The target is a hexapeptide-repeat protein from Paenibacillus, annotated as a transferase. The site of interest is a patch of loops that mixes hydrophobic, polar and charged residues, and the binder is a nanobody.

Target sequence: MSESGTFIGNNNTIGHGAILHNCMIGNDNVIGMNAVVLDGTTIENENVIAAGSVITGNSKITNRQLVAGSPGQVKKELSGNSLWWVQESSKQYLKLVERYDNQYKYTSALKS

Starting nanobody: EVQLVESGGGLVQAGGSLRLSCVASGIIVSSYLMAWYRQPPGNERDWVATIRGETILYADSVKGRFTVSRDNAKNTLYLQMNSLEPEDTATYYCWDGNNQIWGQGTLVTVSS

Folding the sequences together gives this model.
């Protein structure tokens, strides 16, 4: 199995079905449902990766960006309260912005 | 056997600088996902920075003030801390993300 590993910092919300493989993710990001983040990608802090997006390998996503598409592209810089998860229109994700307070570590090297 | 030994902590005045070292054995620092964490007195352990290969991520609270580097010949990871503030007071830990091994920590106290 790959031993490079995935790093995920604190206070991230990771949607159902998201695949995070050999990437590094900082703090306070929202990774949408069924999004895919591939090898070598770095995602710094306070970003939103829209549901279903495919972030191709070795991408560099800085801070407070909305990223969408396949391949994923920065669509805009997030500002204020109004730009949460606009591509999904899912009110569930807006509720989840309140965030879970206690737990934000994830190790995904799925092994049996 | 993997061992991580931190050093370089101490008492420093606000605005000052310190360089922390993490000497590793049983792993090759340049090949592993390595991180710095810190635990302020009475608080939870917080992520500070992570390095893998040539890529480094920083928490927002330290970005621009702290720099991670390494000396591969000495198998040592460094944390250069500049413009220190009282809220940087903490025990700093080196972490091997591949084996999930922690060092013993080194105390940094920043006085006003």
């Amino acid at each position: 199995m790959s031993e490079s590993g995935t790093f995920i910092g604190n206070n991230n919300t990771i949607g159902h079905g998201a695949i995070l493989h050999n990437c590094m993710i900082g703090n306070d990001n929202v990774i949408g449902m069924n999004a895919v983040v591939l090898d070598g990608t770095t995602i710094e802090n306070e970003n939103v990766i829209a549901a279903g997006s495919v972030i191709t390998g070795n991408s560099k996503i800085t801070n407070r960006q909305l990223v969408a598409g396949s391949p994923g592209q920065v669509k805009k810089e997030l500002s204020g309260n109004s730009l949460w998860w606009v591509q999904e229109s899912s009110k569930q994700y807006l509720k989840l912005v309140e965030r879970y307070d206690n737990q934000y570590k994830y190790t995904s090297a799925l092994k049996s | 056997e993997v061992q991580l030994v931190e050093s370089g902590g101490g008492l420093v005045q606000a605005g000052g600088s310190l360089r922390l070292s993490c000497v590793a054995s049983g792993i090759i620092v340049s090949s592993y996902l390595m991180a710095w964490y810190r635990q302020p007195p009475g608080n939870e352990r917080d992520w500070v920075a992570t390095i893998r290969g040539e890529t480094i991520l920083y928490a927002d609270s330290v970005k621009g003030r702290f720099t991670v580097s390494r000396d591969n010949a000495k198998n040592t990871l460094y944390l250069q801390m500049n413009s220190l503030e009282p809220e940087d007071t903490a025990t700093y830990y080196c972490w091997d993300g591949n084996n999930q091994i922690w060092g013993q920590g080194t105390l940094v106290t920043v006085s006003s």

Every structure and every effect on binding described here comes from computation, with no experiment behind it. Residues are numbered sequentially along each chain, not by an antibody scheme. Each step makes one mutation in the working design, the best so far. At first that is the starting nanobody, which cannot be placed on the target with confidence.

## Step 1: L57T

Would L57T, in CDR2, be a step backward for this binder?

Result: Yes, predicted binding worsens. Threonine is smaller and more polar than leucine, but neither version docks reliably, so no contact explains the loss. Leucine stays.

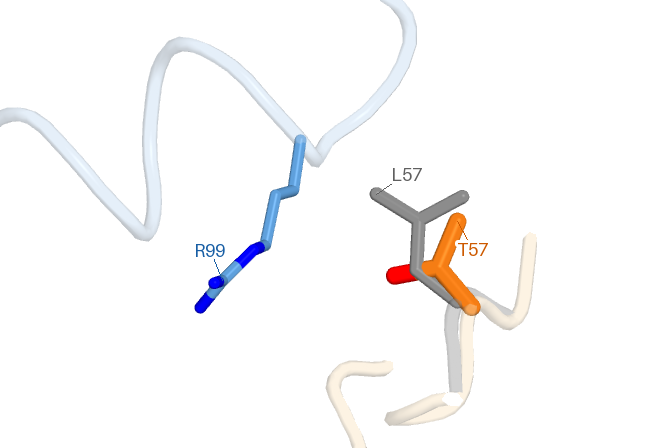
L57T near target R99, with the old binder laid onto the new pose; close-ups show the old side chain in gray, the new in orange and target residues in blue. Throughout, dashed lines are the polar contacts of just the one model drawn; the description keeps to bonds found in a majority of the models.

## Step 2: L33N

Might L33N, in CDR1, make this a weaker binder?

Result: Yes, it is predicted to be weaker. A polar amide replaces a hydrophobic side chain, and the pose remains too uncertain to say why that hurts. The mutation is dropped.

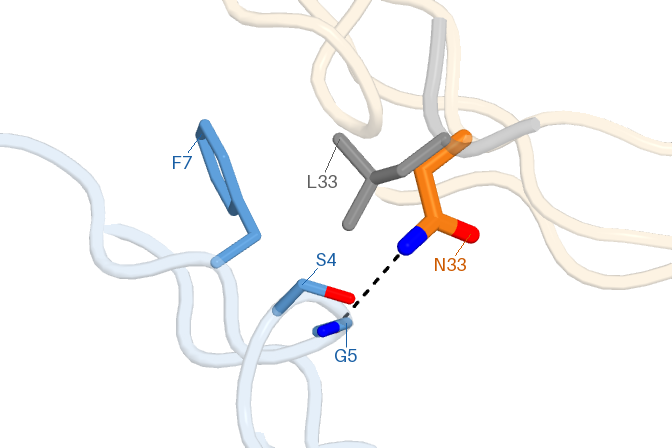
L33N with target S4, G5 and F7.

## Step 3: R52S

Is the R52S variant, altered in CDR2, worse at binding than the working design?

Result: Yes, it is computed to be worse. Serine gives up arginine's reach and positive charge, though without a dependable pose neither can be tied to a target partner. Arginine stays.

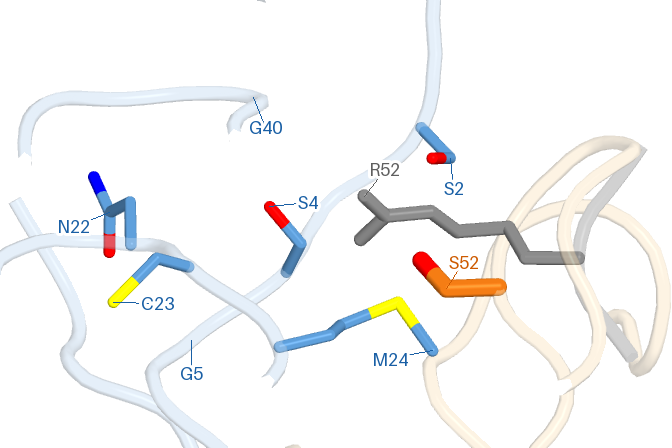
R52S with target residues including G5, N22 and M24.

## Step 4: N98W

Is there any binding benefit from N98W, in CDR3?

Result: None; it is a predicted liability. Tryptophan offers a large aromatic surface, yet the binder still finds no settled position, and the cause of the decline is unclear. Asparagine stays.

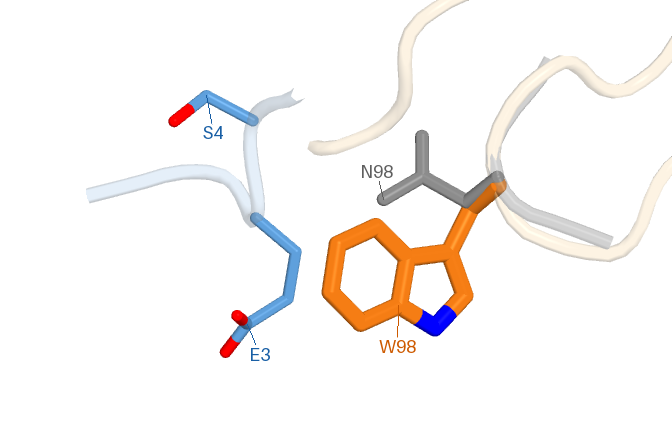
N98W with target E3 and S4.

## Step 5: R52T

True or false: R52T weakens the binder.

Result: True, according to the prediction. Like serine, threonine is short and uncharged, and docking is again uncertain. The two results suggest that this CDR2 position prefers length, positive charge or both. The working design is unchanged.

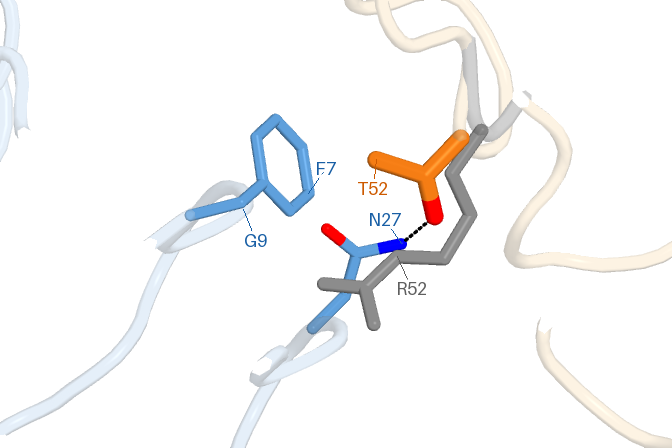
R52T with target F7, G9 and N27, the old binder laid onto the new pose.

## Step 6: L57I

Would L57I set the binder back?

Result: No, it is a predicted step forward. Where leucine gave no trustworthy pose, the binder now docks with I57 against target F7, M24, I25, T42 and E44.

Isoleucine is as large and hydrophobic as leucine but branches nearer the backbone, a shape that probably fits this largely nonpolar patch better. Branching alone seems insufficient, since threonine branches at the same atom and did poorly. L57I joins the working design.

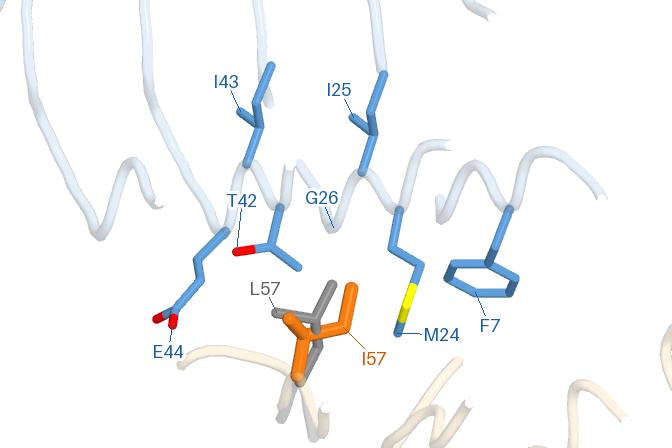
L57I with target residues including F7, M24, I25, T42 and E44.

## Step 7: L33K

Does L33K make this a weaker binder?

Result: Yes, far weaker in the model. The binder's L33 rests against target F7, and with lysine the pose is no longer reliable. A charged group is probably a poor neighbor for that aromatic ring. Together with the asparagine result, this suggests that position 33 needs to be nonpolar. Leucine stays.

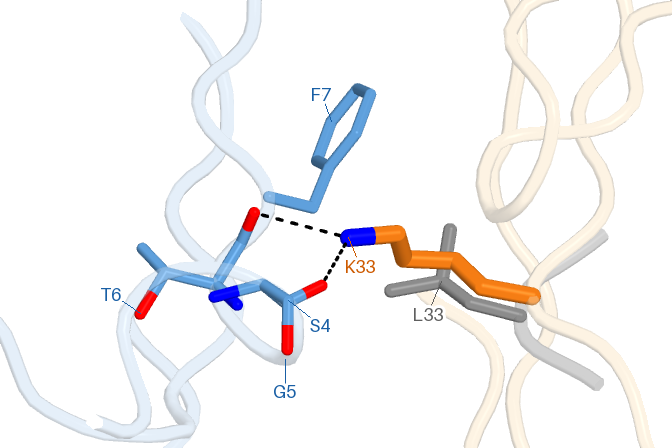
L33K with target S4, G5, T6 and F7.

## Step 8: Y32H

Is the Y32H variant, altered in CDR1, a worse binder than the working design?

Result: No, it is predicted to be about equivalent. Neither ring makes lasting contact with the target, which likely explains the tolerance even though the position is next to binder L33. With nothing gained, tyrosine stays.

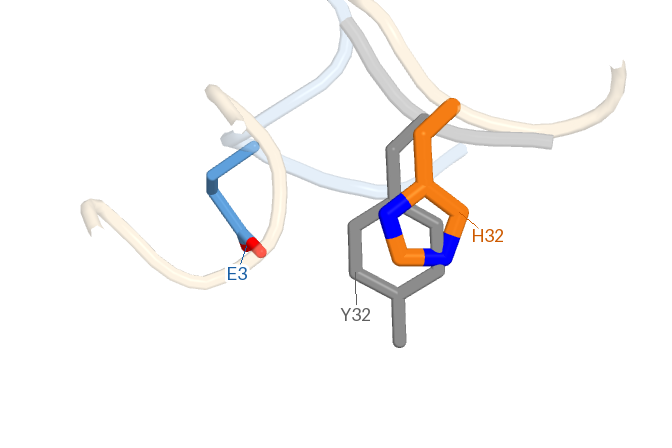
Y32H with target E3.

## Step 9: I56T

Does binding gain anything from I56T, in CDR2?

Result: Yes, there is a predicted benefit. Isoleucine has no consistent target partner here, and threonine only grazes target E44. So faint a contact hardly explains the gain; a polar side chain may simply suit a position outside the packed interface. I56T is carried forward.

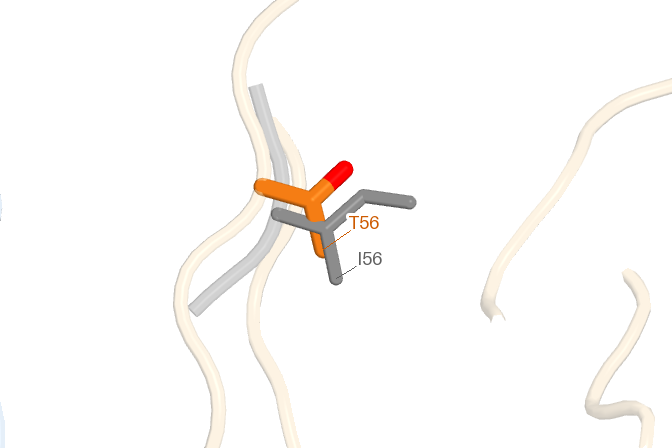
I56T, with no target residue close enough to draw.

## Step 10: T55Q

True or false: T55Q, in CDR2, makes the binder weaker.

Result: False; it is expected to bind more strongly. Threonine lies against target M24 and T42. Glutamine gives up M24, keeps T42 and reaches target G40, packing against it and hydrogen-bonding to its backbone.

Glycine leaves its backbone accessible, which suits a long side chain tipped with an amide. The contacts alone do not say whether the new bond or the departure of threonine brings the gain. T55Q enters the working design.

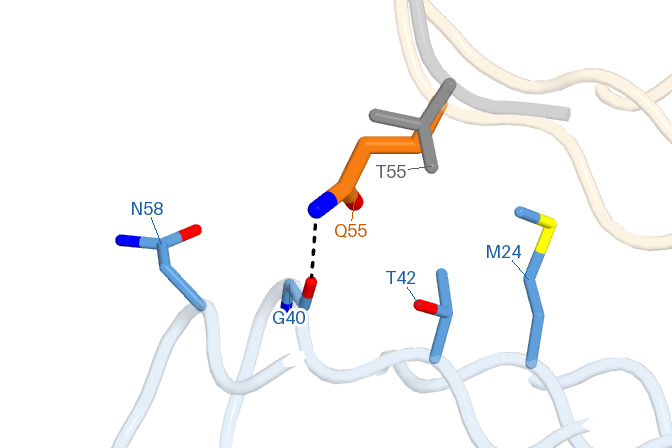
T55Q with target M24, G40, T42 and N58.

## Step 11: N98H

Would N98H be a step backward?

Result: No, the prediction is more like standing still. Neither asparagine nor histidine holds a contact with the target, so this CDR3 position appears to contribute little directly. Asparagine is retained.

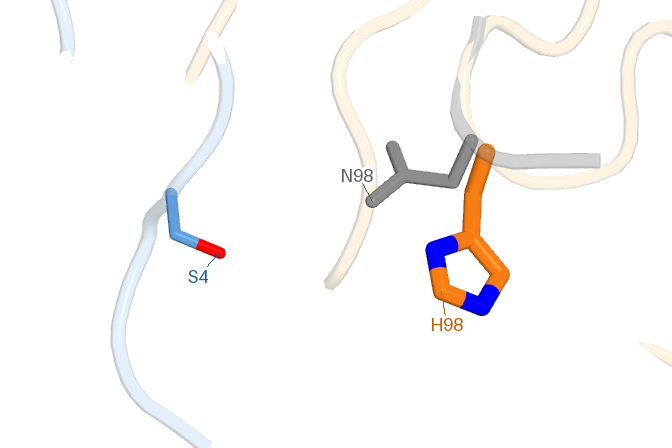
N98H with target S4.

## Step 12: E54D

Might E54D, in CDR2, weaken binding?

Result: No, predicted binding is about the same. The side chain shortens but keeps its negative charge, and neither form engages the target steadily, so there is probably little to disturb. Glutamate stays.

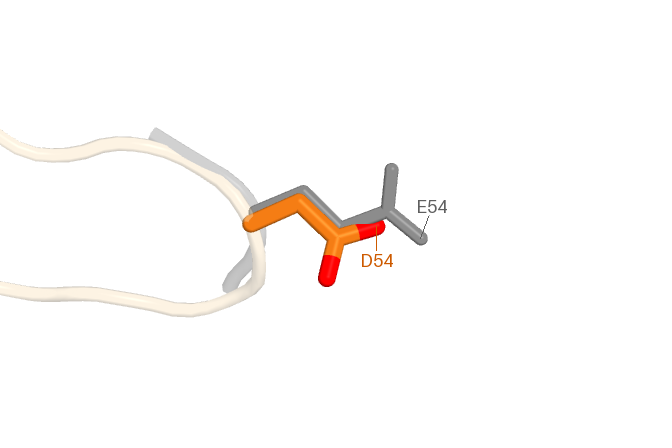
E54D, with no target residue near enough to draw.

## Step 13: Q55S

Is the Q55S variant worse at binding than the working design?

Result: No, the two are computed to be roughly equal. Serine loses glutamine's hydrogen bond to target G40 and only brushes M24, G40 and T42.

That bond therefore looks dispensable. Both glutamine and serine are neutral, polar and unbranched next to the backbone, so the gain in step 10 may owe something to removing threonine's branch. Glutamine stays.

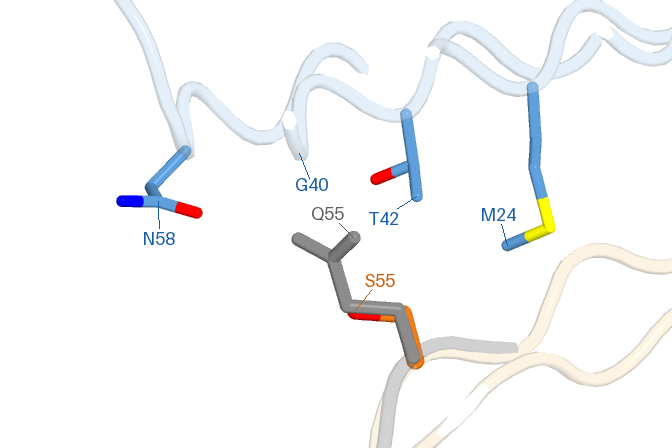
Q55S with target M24, G40, T42 and N58.

## Step 14: I57R

Is there any binding benefit from I57R?

Result: None; it is predicted to be a severe liability. Isoleucine's packing against target F7, M24, I25, T42 and E44 gives way to uncertain docking. Arginine could in principle pair with E44, but a long, charged side chain presumably cannot replace a compact hydrophobic one among the other residues. Isoleucine stays.

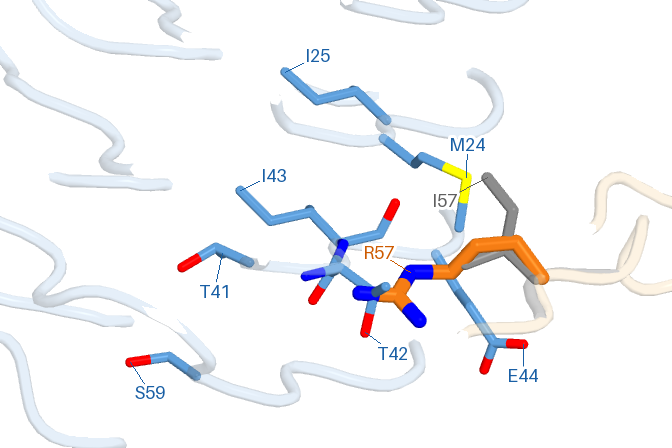
I57R with target residues including M24, I25, T42 and E44, the variant laid onto the earlier design's pose.

## Step 15: Y58F

True or false: Y58F, in CDR2, weakens the binder.

Result: False; its predicted binding barely shifts. Binder residue 58 hydrogen-bonds to target E44 and N45 through its own backbone, and phenylalanine does so just as tyrosine does. The hydroxyl thus appears unnecessary, but removing it gains nothing, and tyrosine stays.

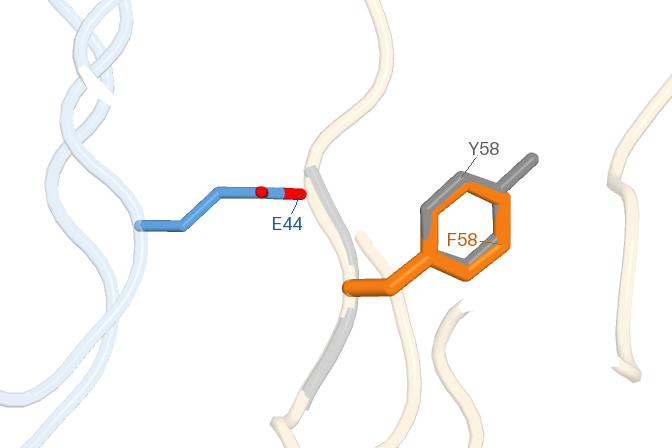
Y58F with target E44.

## Step 16: I57L

Would I57L, which restores the starting residue, set the binder back?

Result: Yes, predicted binding worsens greatly. Leucine still meets target M24, I25 and E44 but loses F7 and T42. The damage spreads: binder Y58 loses its backbone hydrogen bond to E44, and binder K63 no longer packs against that residue.

Isoleucine's shape apparently helps seat the neighboring stretch of the binder as well, and the mutations at 55 and 56 cannot make up for its absence. I57 is kept.

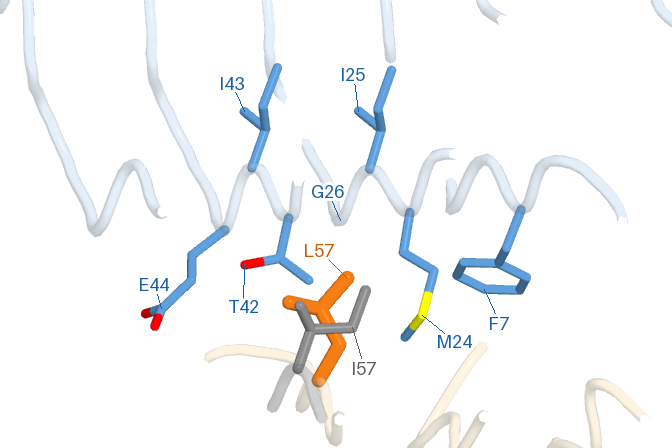
I57L with target residues including F7, M24, I25, T42 and E44.

## Step 17: R52K

Does R52K make this a weaker binder?

Result: No, it is modelled as about equivalent. Arginine hydrogen-bonds to the backbone of target G5 and N22 and lies against M24. Lysine loses the M24 contact and the bond to G5, but packs against G5 and still hydrogen-bonds to N22.

A long, positive hydrogen-bond donor seems to be enough. That fits the losses with serine and threonine, although those were tried before the binder had a reliable pose. Arginine stays.

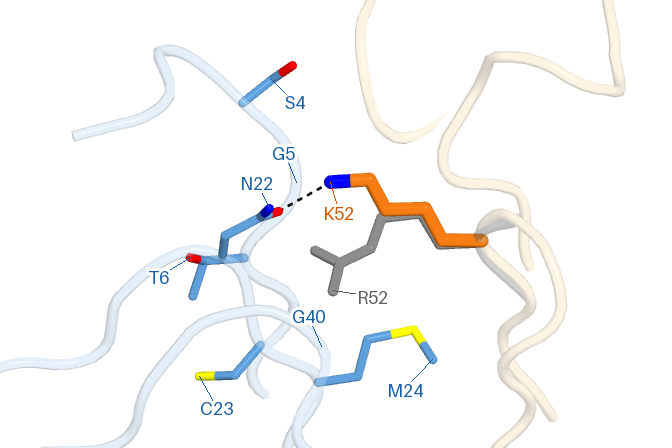
R52K with target residues including G5, N22 and M24.

## Step 18: Q55E

Is the Q55E variant worse at binding than the working design?

Result: Yes, it is predicted to be worse. Glutamate keeps the packing against target T42 but loses both the packing and the hydrogen bond at G40.

It has nearly glutamine's shape, but it is negative and cannot donate a hydrogen bond. Since serine manages without that bond, the charge is the likelier problem, perhaps because a carboxylate is costly to shield from water here. Glutamine stays.

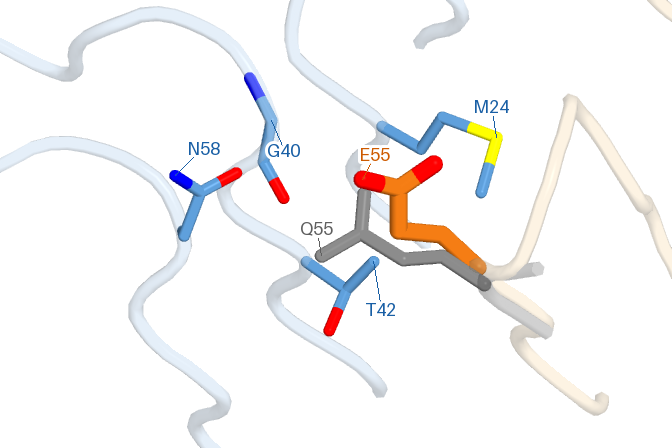
Q55E with target M24, G40, T42 and N58.

## What this target wants

The best design carries T55Q, I56T and L57I, all in CDR2. It is predicted to bind far better than the starting nanobody, though its modelled interface is only moderately certain.

Final nanobody: EVQLVESGGGLVQAGGSLRLSCVASGIIVSSYLMAWYRQPPGNERDWVATIRGEQTIYADSVKGRFTVSRDNAKNTLYLQMNSLEPEDTATYYCWDGNNQIWGQGTLVTVSS

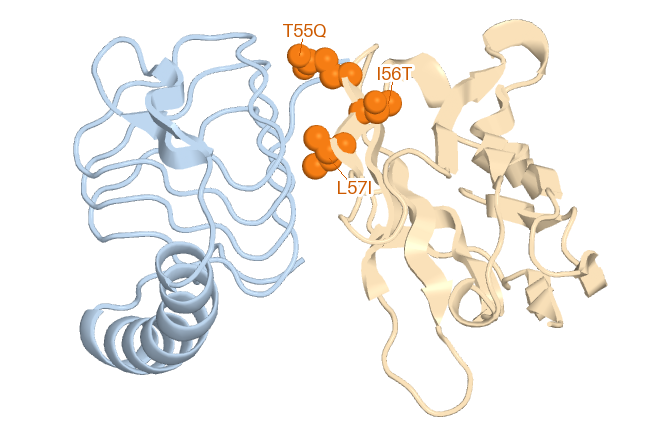
The final complex, with the target in pale blue, the binder in pale orange and the side chains that differ from the start as orange spheres.

The predictions favor a hydrophobic center over target F7 and M24, with polar contacts around it. Binder position 57 wants isoleucine, ahead of leucine, threonine or arginine, and position 33 favors leucine against F7. Binder W47, T50 and W95 also pack against F7, though none was varied.

Around that center, the predictions favor arginine or lysine at binder position 52, reaching target G5 and N22, glutamine or serine at 55, and threonine over isoleucine at 56. Position 58 binds through its backbone and accepts tyrosine or phenylalanine. In the binder's framework, K63 forms a salt bridge with target E44 and D60 forms one with target R64, despite lying close to the like-charged E46; these pairings are untested. Conservative swaps at binder positions 32, 54 and 98 make little predicted difference.

The changes to avoid, by these predictions, are polar or charged side chains at 33 and 57, leucine at 57, short side chains at 52, a negative charge at 55 and, on the less certain evidence of the starting design, tryptophan at 98.